Designing a minibinder for an Eggerthellaceae amino acid-binding protein

The binder covers a patch of β-strands and neighbouring loops on this amino acid-binding protein from Eggerthellaceae. It is a helical chain of 81 residues. All structures and changes in binding described here come from computation, not experiment.

Target: MIDQLTVFLGNTEGRLTALCKALGDAGIQMHALALADTTDYGLVRIICDNPAKAMASLGEEGFAASLAKVVAVEVPNVPGGLAQVFGVFDGTELNIEYCYCFADARRSAIVALKTGEEAMELLTKAGFTVLHPNDLYAA

Starting binder: MSARERLRELEDEAKRLARYENPYFEFAADLIEDAIDDDYGGMDNFIRIAEKLARETPGDERLSRMFARIYRAFRRVEEEQ

A model of the two together, with the target as the first chain:
Amino acid sequence: MIDQLTVFLGNTEGRLTALCKALGDAGIQMHALALADTTDYGLVRIICDNPAKAMASLGEEGFAASLAKVVAVEVPNVPGGLAQVFGVFDGTELNIEYCYCFADARRSAIVALKTGEEAMELLTKAGFTVLHPNDLYAA
Amino acid sequence: MSARERLRELEDEAKRLARYENPYFEFAADLIEDAIDDDYGGMDNFIRIAEKLARETPGDERLSRMFARIYRAFRRVEEEQ
């Protein structure tokens, strides 16, 4: 599994910009950003190249940040590729709490899945490429 | 009930609320799970975040109270160490 950075933002204008600047100033490369937003606050999910450093830097800046484990898997570069990925879970008891897609210049689309660790083996047995820290994190 | 057992119960409650009511309870669950994964080693930051969000989550009293409960349990874990 890989670490997703999750940041709870208050309802203050410019906090998303400040978050992105803080990560940039720390030298953190973002692979993905997904925003879940309400009128009162925001929840930002980030895949990046150094989750541990990002956590430390954001903590110093006073952000409310936490790590969550997600499964990252390459999506086949064809129409219906995402449906093929989700089809692996048909007939299983696995719950996908949420997901989002991002692109890597060297790969097709990647989907991040908030689900149980057992999804990694199911996806691998079905012939999909599951990503690991060495695929996404800086050396 | 120990503070660590209370945190596991709070985590389960937050996951249910995130799934069926308000997805922002996901952060409460993530915060507890992150503390568990760290073997409760770096409690200062977890306590700071829980306290901050207990005070600063406007418009959702249930979410604010969840963070207050997490804050108190984190404080007790720190005291027991």

Each trial alters the incumbent, the best design so far. Swapped residues are always the binder's, and the residues they touch are the target's.

Trial 1. What happens with tyrosine in place of Lys52, which grazes Gly62, and phenylalanine in place of Leu53, which rests against Phe8 and Ala64? Result: The predicted effect is strongly negative. No reliable pose emerges, perhaps because two adjacent rings crowd this face of helix 3.

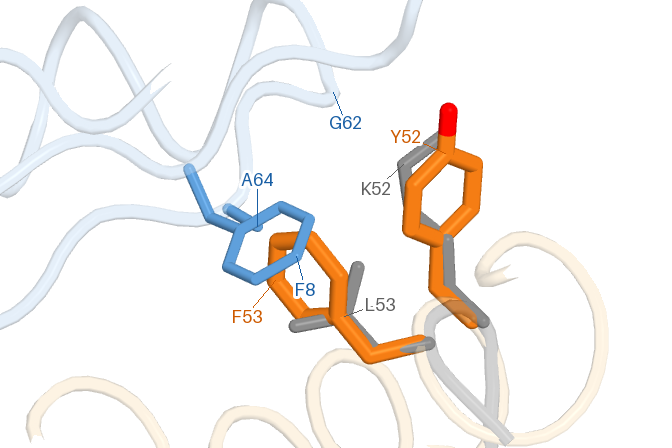
Tyr52 and Phe53 overlaid on the earlier pose near target Phe8, Gly62 and Ala64, with old side chains gray, new ones orange and target residues blue. In every panel, a dashed line is a polar contact in that particular model; the text goes by what most predictions agree on, which may be fewer bonds.

Trial 2. What about alanine in place of Tyr24 and tyrosine in place of Phe67? Both old rings touch Phe8, and Tyr24 also meets Leu43 and hydrogen-bonds to the backbone of the loop around Thr38 and Tyr41. Result: Predicted binding is essentially unchanged, and the incumbent stays. Ala24 retains only Tyr41, and Tyr67 hardly reaches Phe8. Tyr24's many contacts may be worth less than they appear.

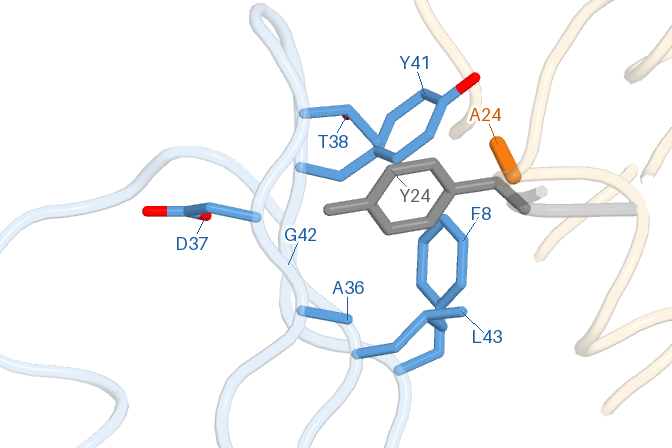
Alanine in place of Tyr24, near target Phe8, Thr38, Tyr41 and Leu43.

Trial 3. How does the binder fare with tryptophan in place of Ile49, which touches Ala64, and tyrosine in place of Thr57, which touches Tyr41? Result: By the model, it is far less likely to bind. Its placement becomes uncertain; either larger side chain could obstruct a close fit.

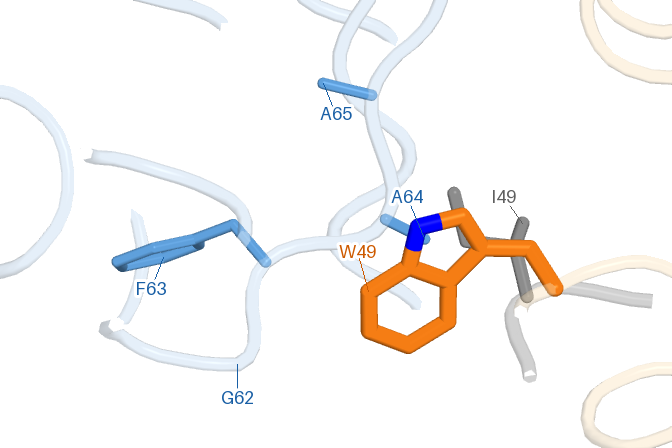
Tryptophan in place of Ile49, beside target Gly62 through Ala65.

Trial 4. What follows from glutamate in place of Leu53, the neighbour of Phe8 and Ala64, and alanine in place of Pro58, which brushes Tyr41? Result: The pair has a large negative predicted effect, leaving no dependable pose. Burying a charge against nonpolar residues is a plausible cost, though the proline's loss may contribute.

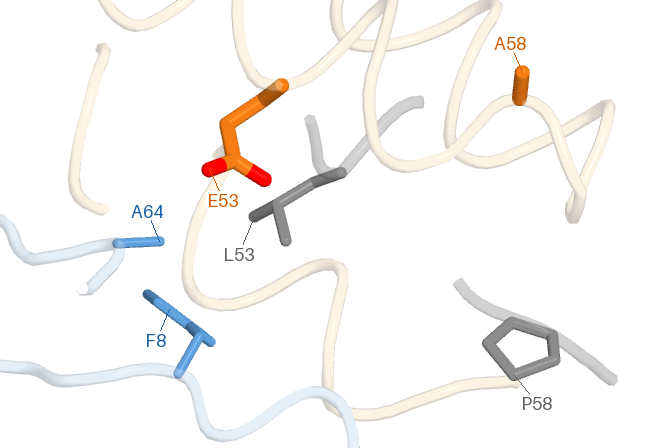
Glu53 and Ala58, with target Phe8 and Ala64.

Trial 5. What does histidine do in place of Arg48, which lies against Gly62 and hydrogen-bonds to the backbone there and at Phe63? Result: The design is less likely to bind, by the model. His48 makes no lasting contact, probably being too short to reach that loop. Gains elsewhere, including a salt bridge from binder Glu33 to target Lys114, do not compensate.

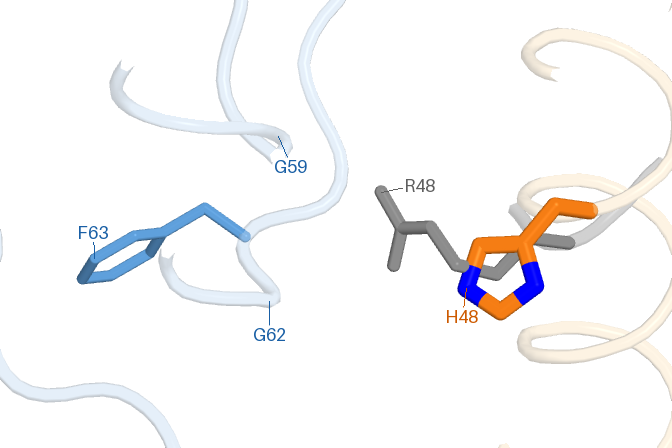
Histidine in place of Arg48, near target Gly59, Gly62 and Phe63.

Trial 6. What comes of valine in place of Phe27 and glutamine in place of Asp34? Phe27 nestles among Thr6, Val7, Phe8, Leu43 and Ala64 through Ser66, while Asp34 hydrogen-bonds to Ser66 and the Leu67 backbone. Result: Binding becomes much less likely in the model, which finds no convincing pose. Valine probably underfills the ring's space, but the two swaps cannot be separated.

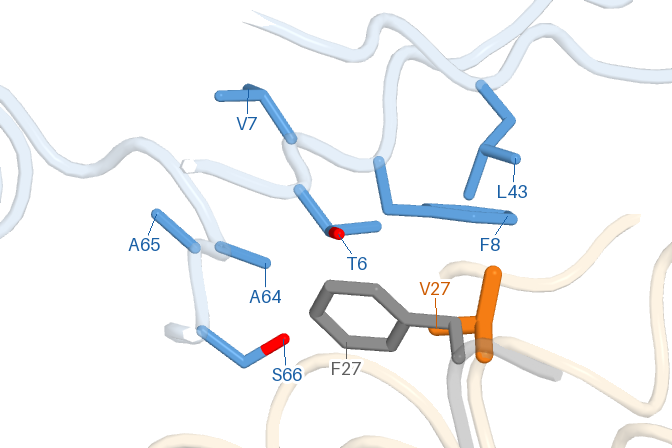
Valine in place of Phe27, among target Thr6, Phe8, Leu43 and Ala64 through Ser66.

Trial 7. And asparagine in place of Asp30, which has a backbone hydrogen bond with Ser66? Result: The predicted effect is positive, making this the new incumbent. Asn30 hydrogen-bonds to Thr6, Ser66 and the Leu67 backbone, and touches Ala68. An amide can donate hydrogen bonds as well as accept them, which likely suits this strand better than a carboxylate.

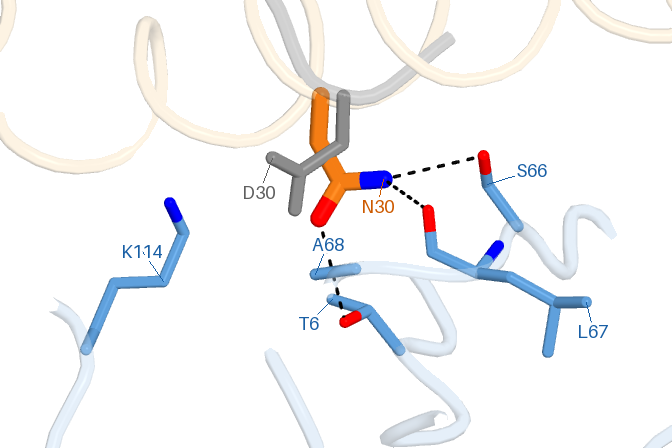
Asparagine in place of Asp30, with target Thr6, Ser66, Leu67 and Ala68.

Trial 8. What is the effect of proline in place of Leu31, which only skims Ser66? Result: This variant is far less likely to bind, by the model, and has no trustworthy pose. Proline lacks the backbone hydrogen a helix needs, so it probably distorts helix 2, which carries binder Phe27, Asn30 and Asp34.

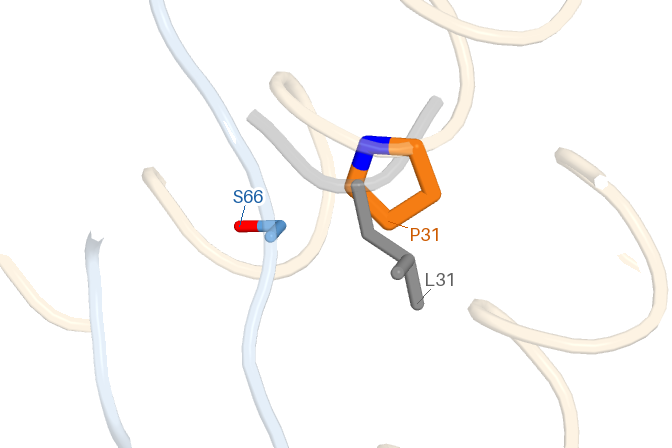
Proline in place of Leu31, near target Ser66.

Trial 9. How about tryptophan in place of Glu26 and methionine in place of Lys52? Glu26 forms a salt bridge with Arg45 and a hydrogen bond with Tyr98; Lys52 now touches Ala64. Result: The predicted effect is sharply negative, with no settled pose. Tryptophan cannot pair with the arginine's charge, which may explain part of the loss.

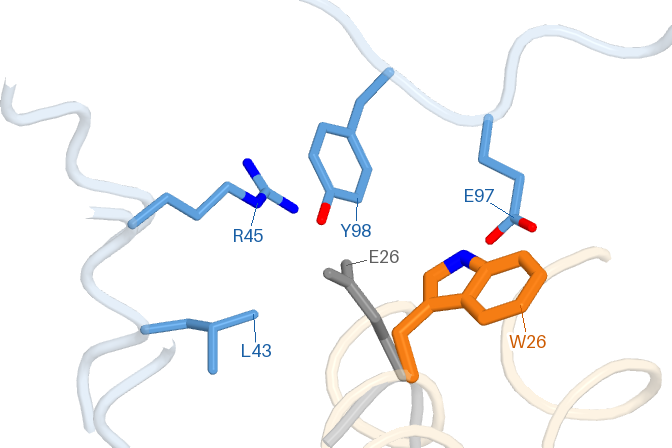
Trp26 overlaid on the earlier pose, near target Leu43, Arg45, Glu97 and Tyr98.

Trial 10. What happens with leucine in place of Arg19, which hydrogen-bonds to Asn95, and leucine in place of Asn30, which bonds to Thr6, Ser66 and Leu67? Result: The model rates binding much less likely and cannot place the binder with confidence. Leucine side chains make no hydrogen bonds, so either swap could leave polar partners unsatisfied.

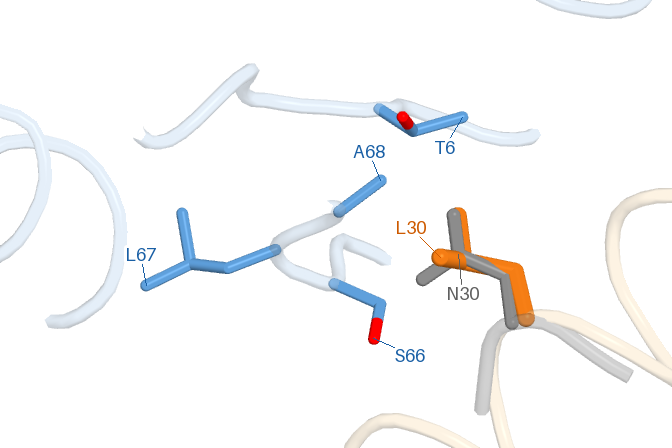
Leucine in place of Asn30, with target Thr6, Ser66, Leu67 and Ala68.

Trial 11. What about asparagine in place of Tyr24, which spans Phe8, Leu43 and the Thr38 loop, and leucine in place of Glu56, which has no persistent contact? Result: A large negative effect is predicted, and the pose is unresolved. The contacts do not explain this well, since trial 2 removes the same ring without evident cost.

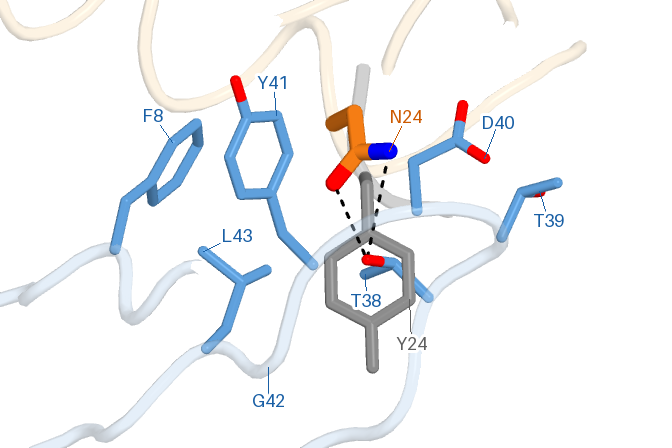
Asparagine in place of Tyr24, near target Phe8 and Thr38 through Leu43.

Trial 12. How does the design respond to threonine in place of Asn22, which hydrogen-bonds to Tyr41, and arginine in place of Leu31, which just reaches Ser66? Result: It is much less likely to bind, by the model, and no firm pose appears. Arginine might disturb the binder's own packing, but the cause is unclear.

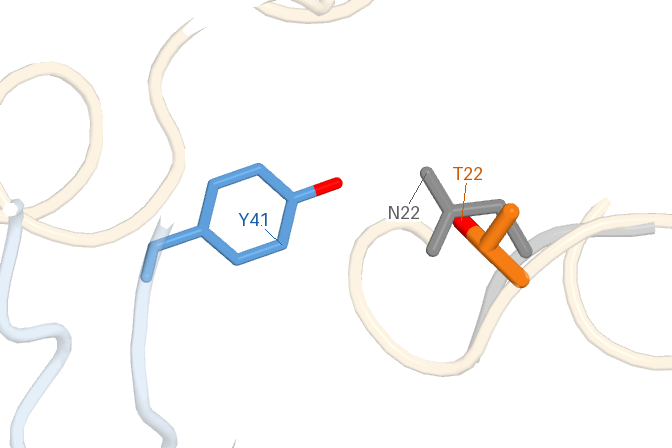
Thr22 overlaid on the earlier pose, beside target Tyr41.

Trial 13. What follows from asparagine in place of Phe27, set among Thr6, Phe8, Leu43 and their neighbours, and tyrosine in place of Phe67, which touches Phe8? Result: The predicted effect is heavily negative. The binder shifts, Asn27 touches only Leu43, and Tyr67 loses steady contact. Because Tyr67 also appears in the neutral trial 2, losing the ring at 27 is the likelier cause.

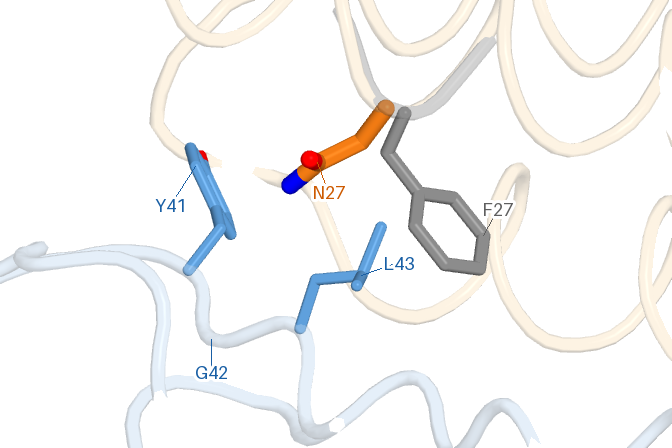
Asparagine in place of Phe27, with the old binder overlaid on the new pose near target Tyr41, Gly42 and Leu43.

Trial 14. What comes of serine in place of Asn22, the hydrogen-bond partner of Tyr41, and glutamate in place of Tyr24, which lies along the same target loop? Result: The design is more likely to bind, by the model, and becomes the incumbent. Ser22 has no steady contact, Glu24 rests against Thr38 and Tyr41, and binder Pro23 now meets Thr38. The loop may sit more comfortably, though fewer contacts do not readily explain a gain.

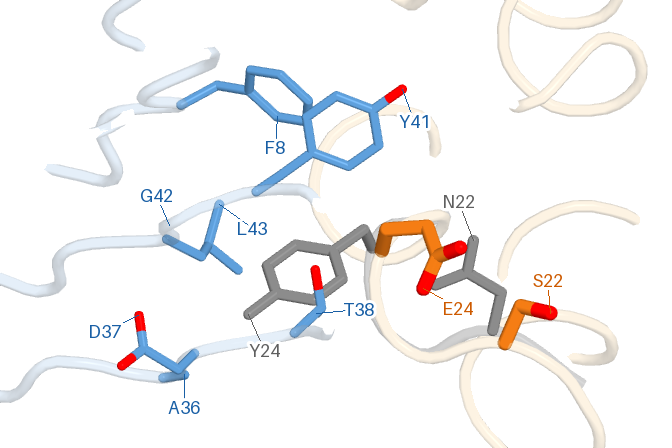
Glu24 and Ser22, near target Phe8, Thr38, Tyr41 and Leu43.

Trial 15. And aspartate in place of binder Gly42, which has no lasting target contact, with valine in place of Ile49, which touches Ala64? Result: Together they have a positive predicted effect and join the incumbent. Asp42 stays clear of the target, Val49 keeps Ala64, and binder Lys52 gains contact with that alanine. Valine may let helix 3 settle closer, or aspartate may steady its loop.

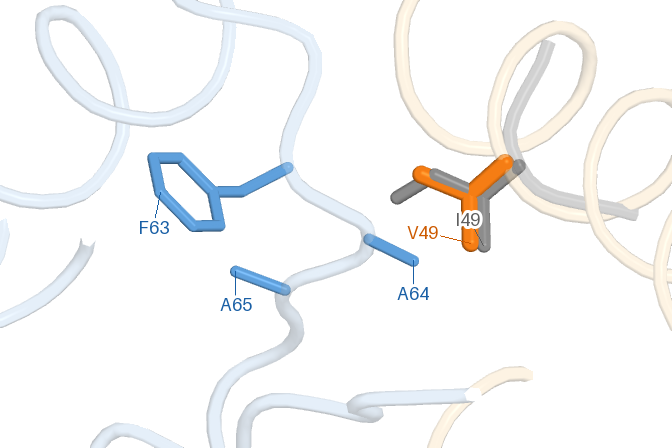
Valine in place of Ile49, beside target Phe63, Ala64 and Ala65.

Trial 16. What happens with valine in place of Glu24, which contacts Thr38 and Tyr41, and glycine in place of Asp34, which bonds to Ser66 and Leu67? Result: Binding is far less likely, by the model. Val24 adds contact with Phe8, but Gly34 only brushes Leu67, and binder Asn30 loses its bond to the Leu67 backbone. A weakened polar network or a looser helix could be responsible.

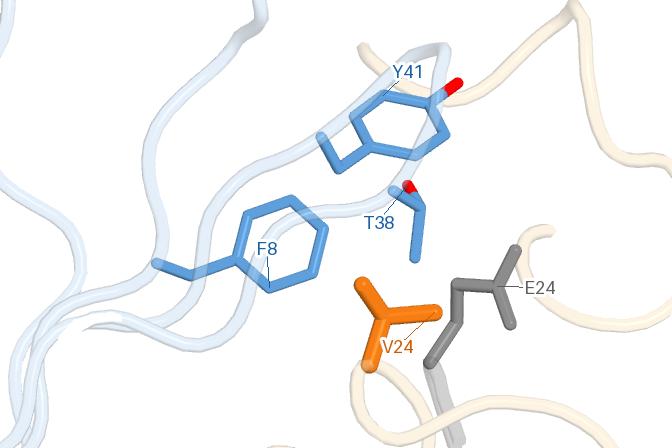
Valine in place of Glu24, with target Phe8, Thr38 and Tyr41.

The best design overall comes from trial 15 and carries Ser22, Glu24, Asn30, Asp42 and Val49. Its modelled interface is confident, and it is predicted to be far more likely to bind than the start.

Final binder: MSARERLRELEDEAKRLARYESPEFEFAANLIEDAIDDDYGDMDNFIRVAEKLARETPGDERLSRMFARIYRAFRRVEEEQ

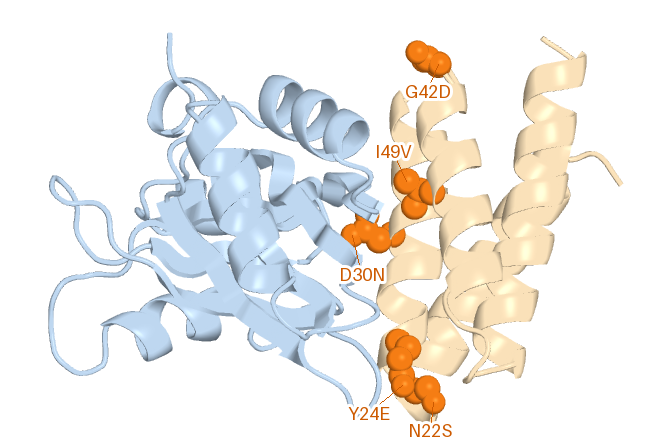
The final complex, with the target pale blue, the binder pale orange and side chains that differ from the start as orange spheres.

What does this target want? The predictions favor an intact helix 2, with an aromatic ring at binder position 27 among target Thr6, Phe8, Leu43 and Ala64. Polar residues flank it: an amide at 30 and aspartate at 34 for target Ser66 and Leu67, and glutamate at 26 for target Arg45. On helix 3, they favor modest aliphatic side chains at 49 and 53 against target Ala64, and arginine at 48 to reach the backbone of target Phe63. Position 24 needs no ring.

The predictions disfavor proline at 31 and histidine at 48. Extra bulk at 49 or 53, charge at 53, a small residue at 27 and lost hydrogen bonding at 26, 30 or 34 also look best avoided, though that evidence comes from paired swaps.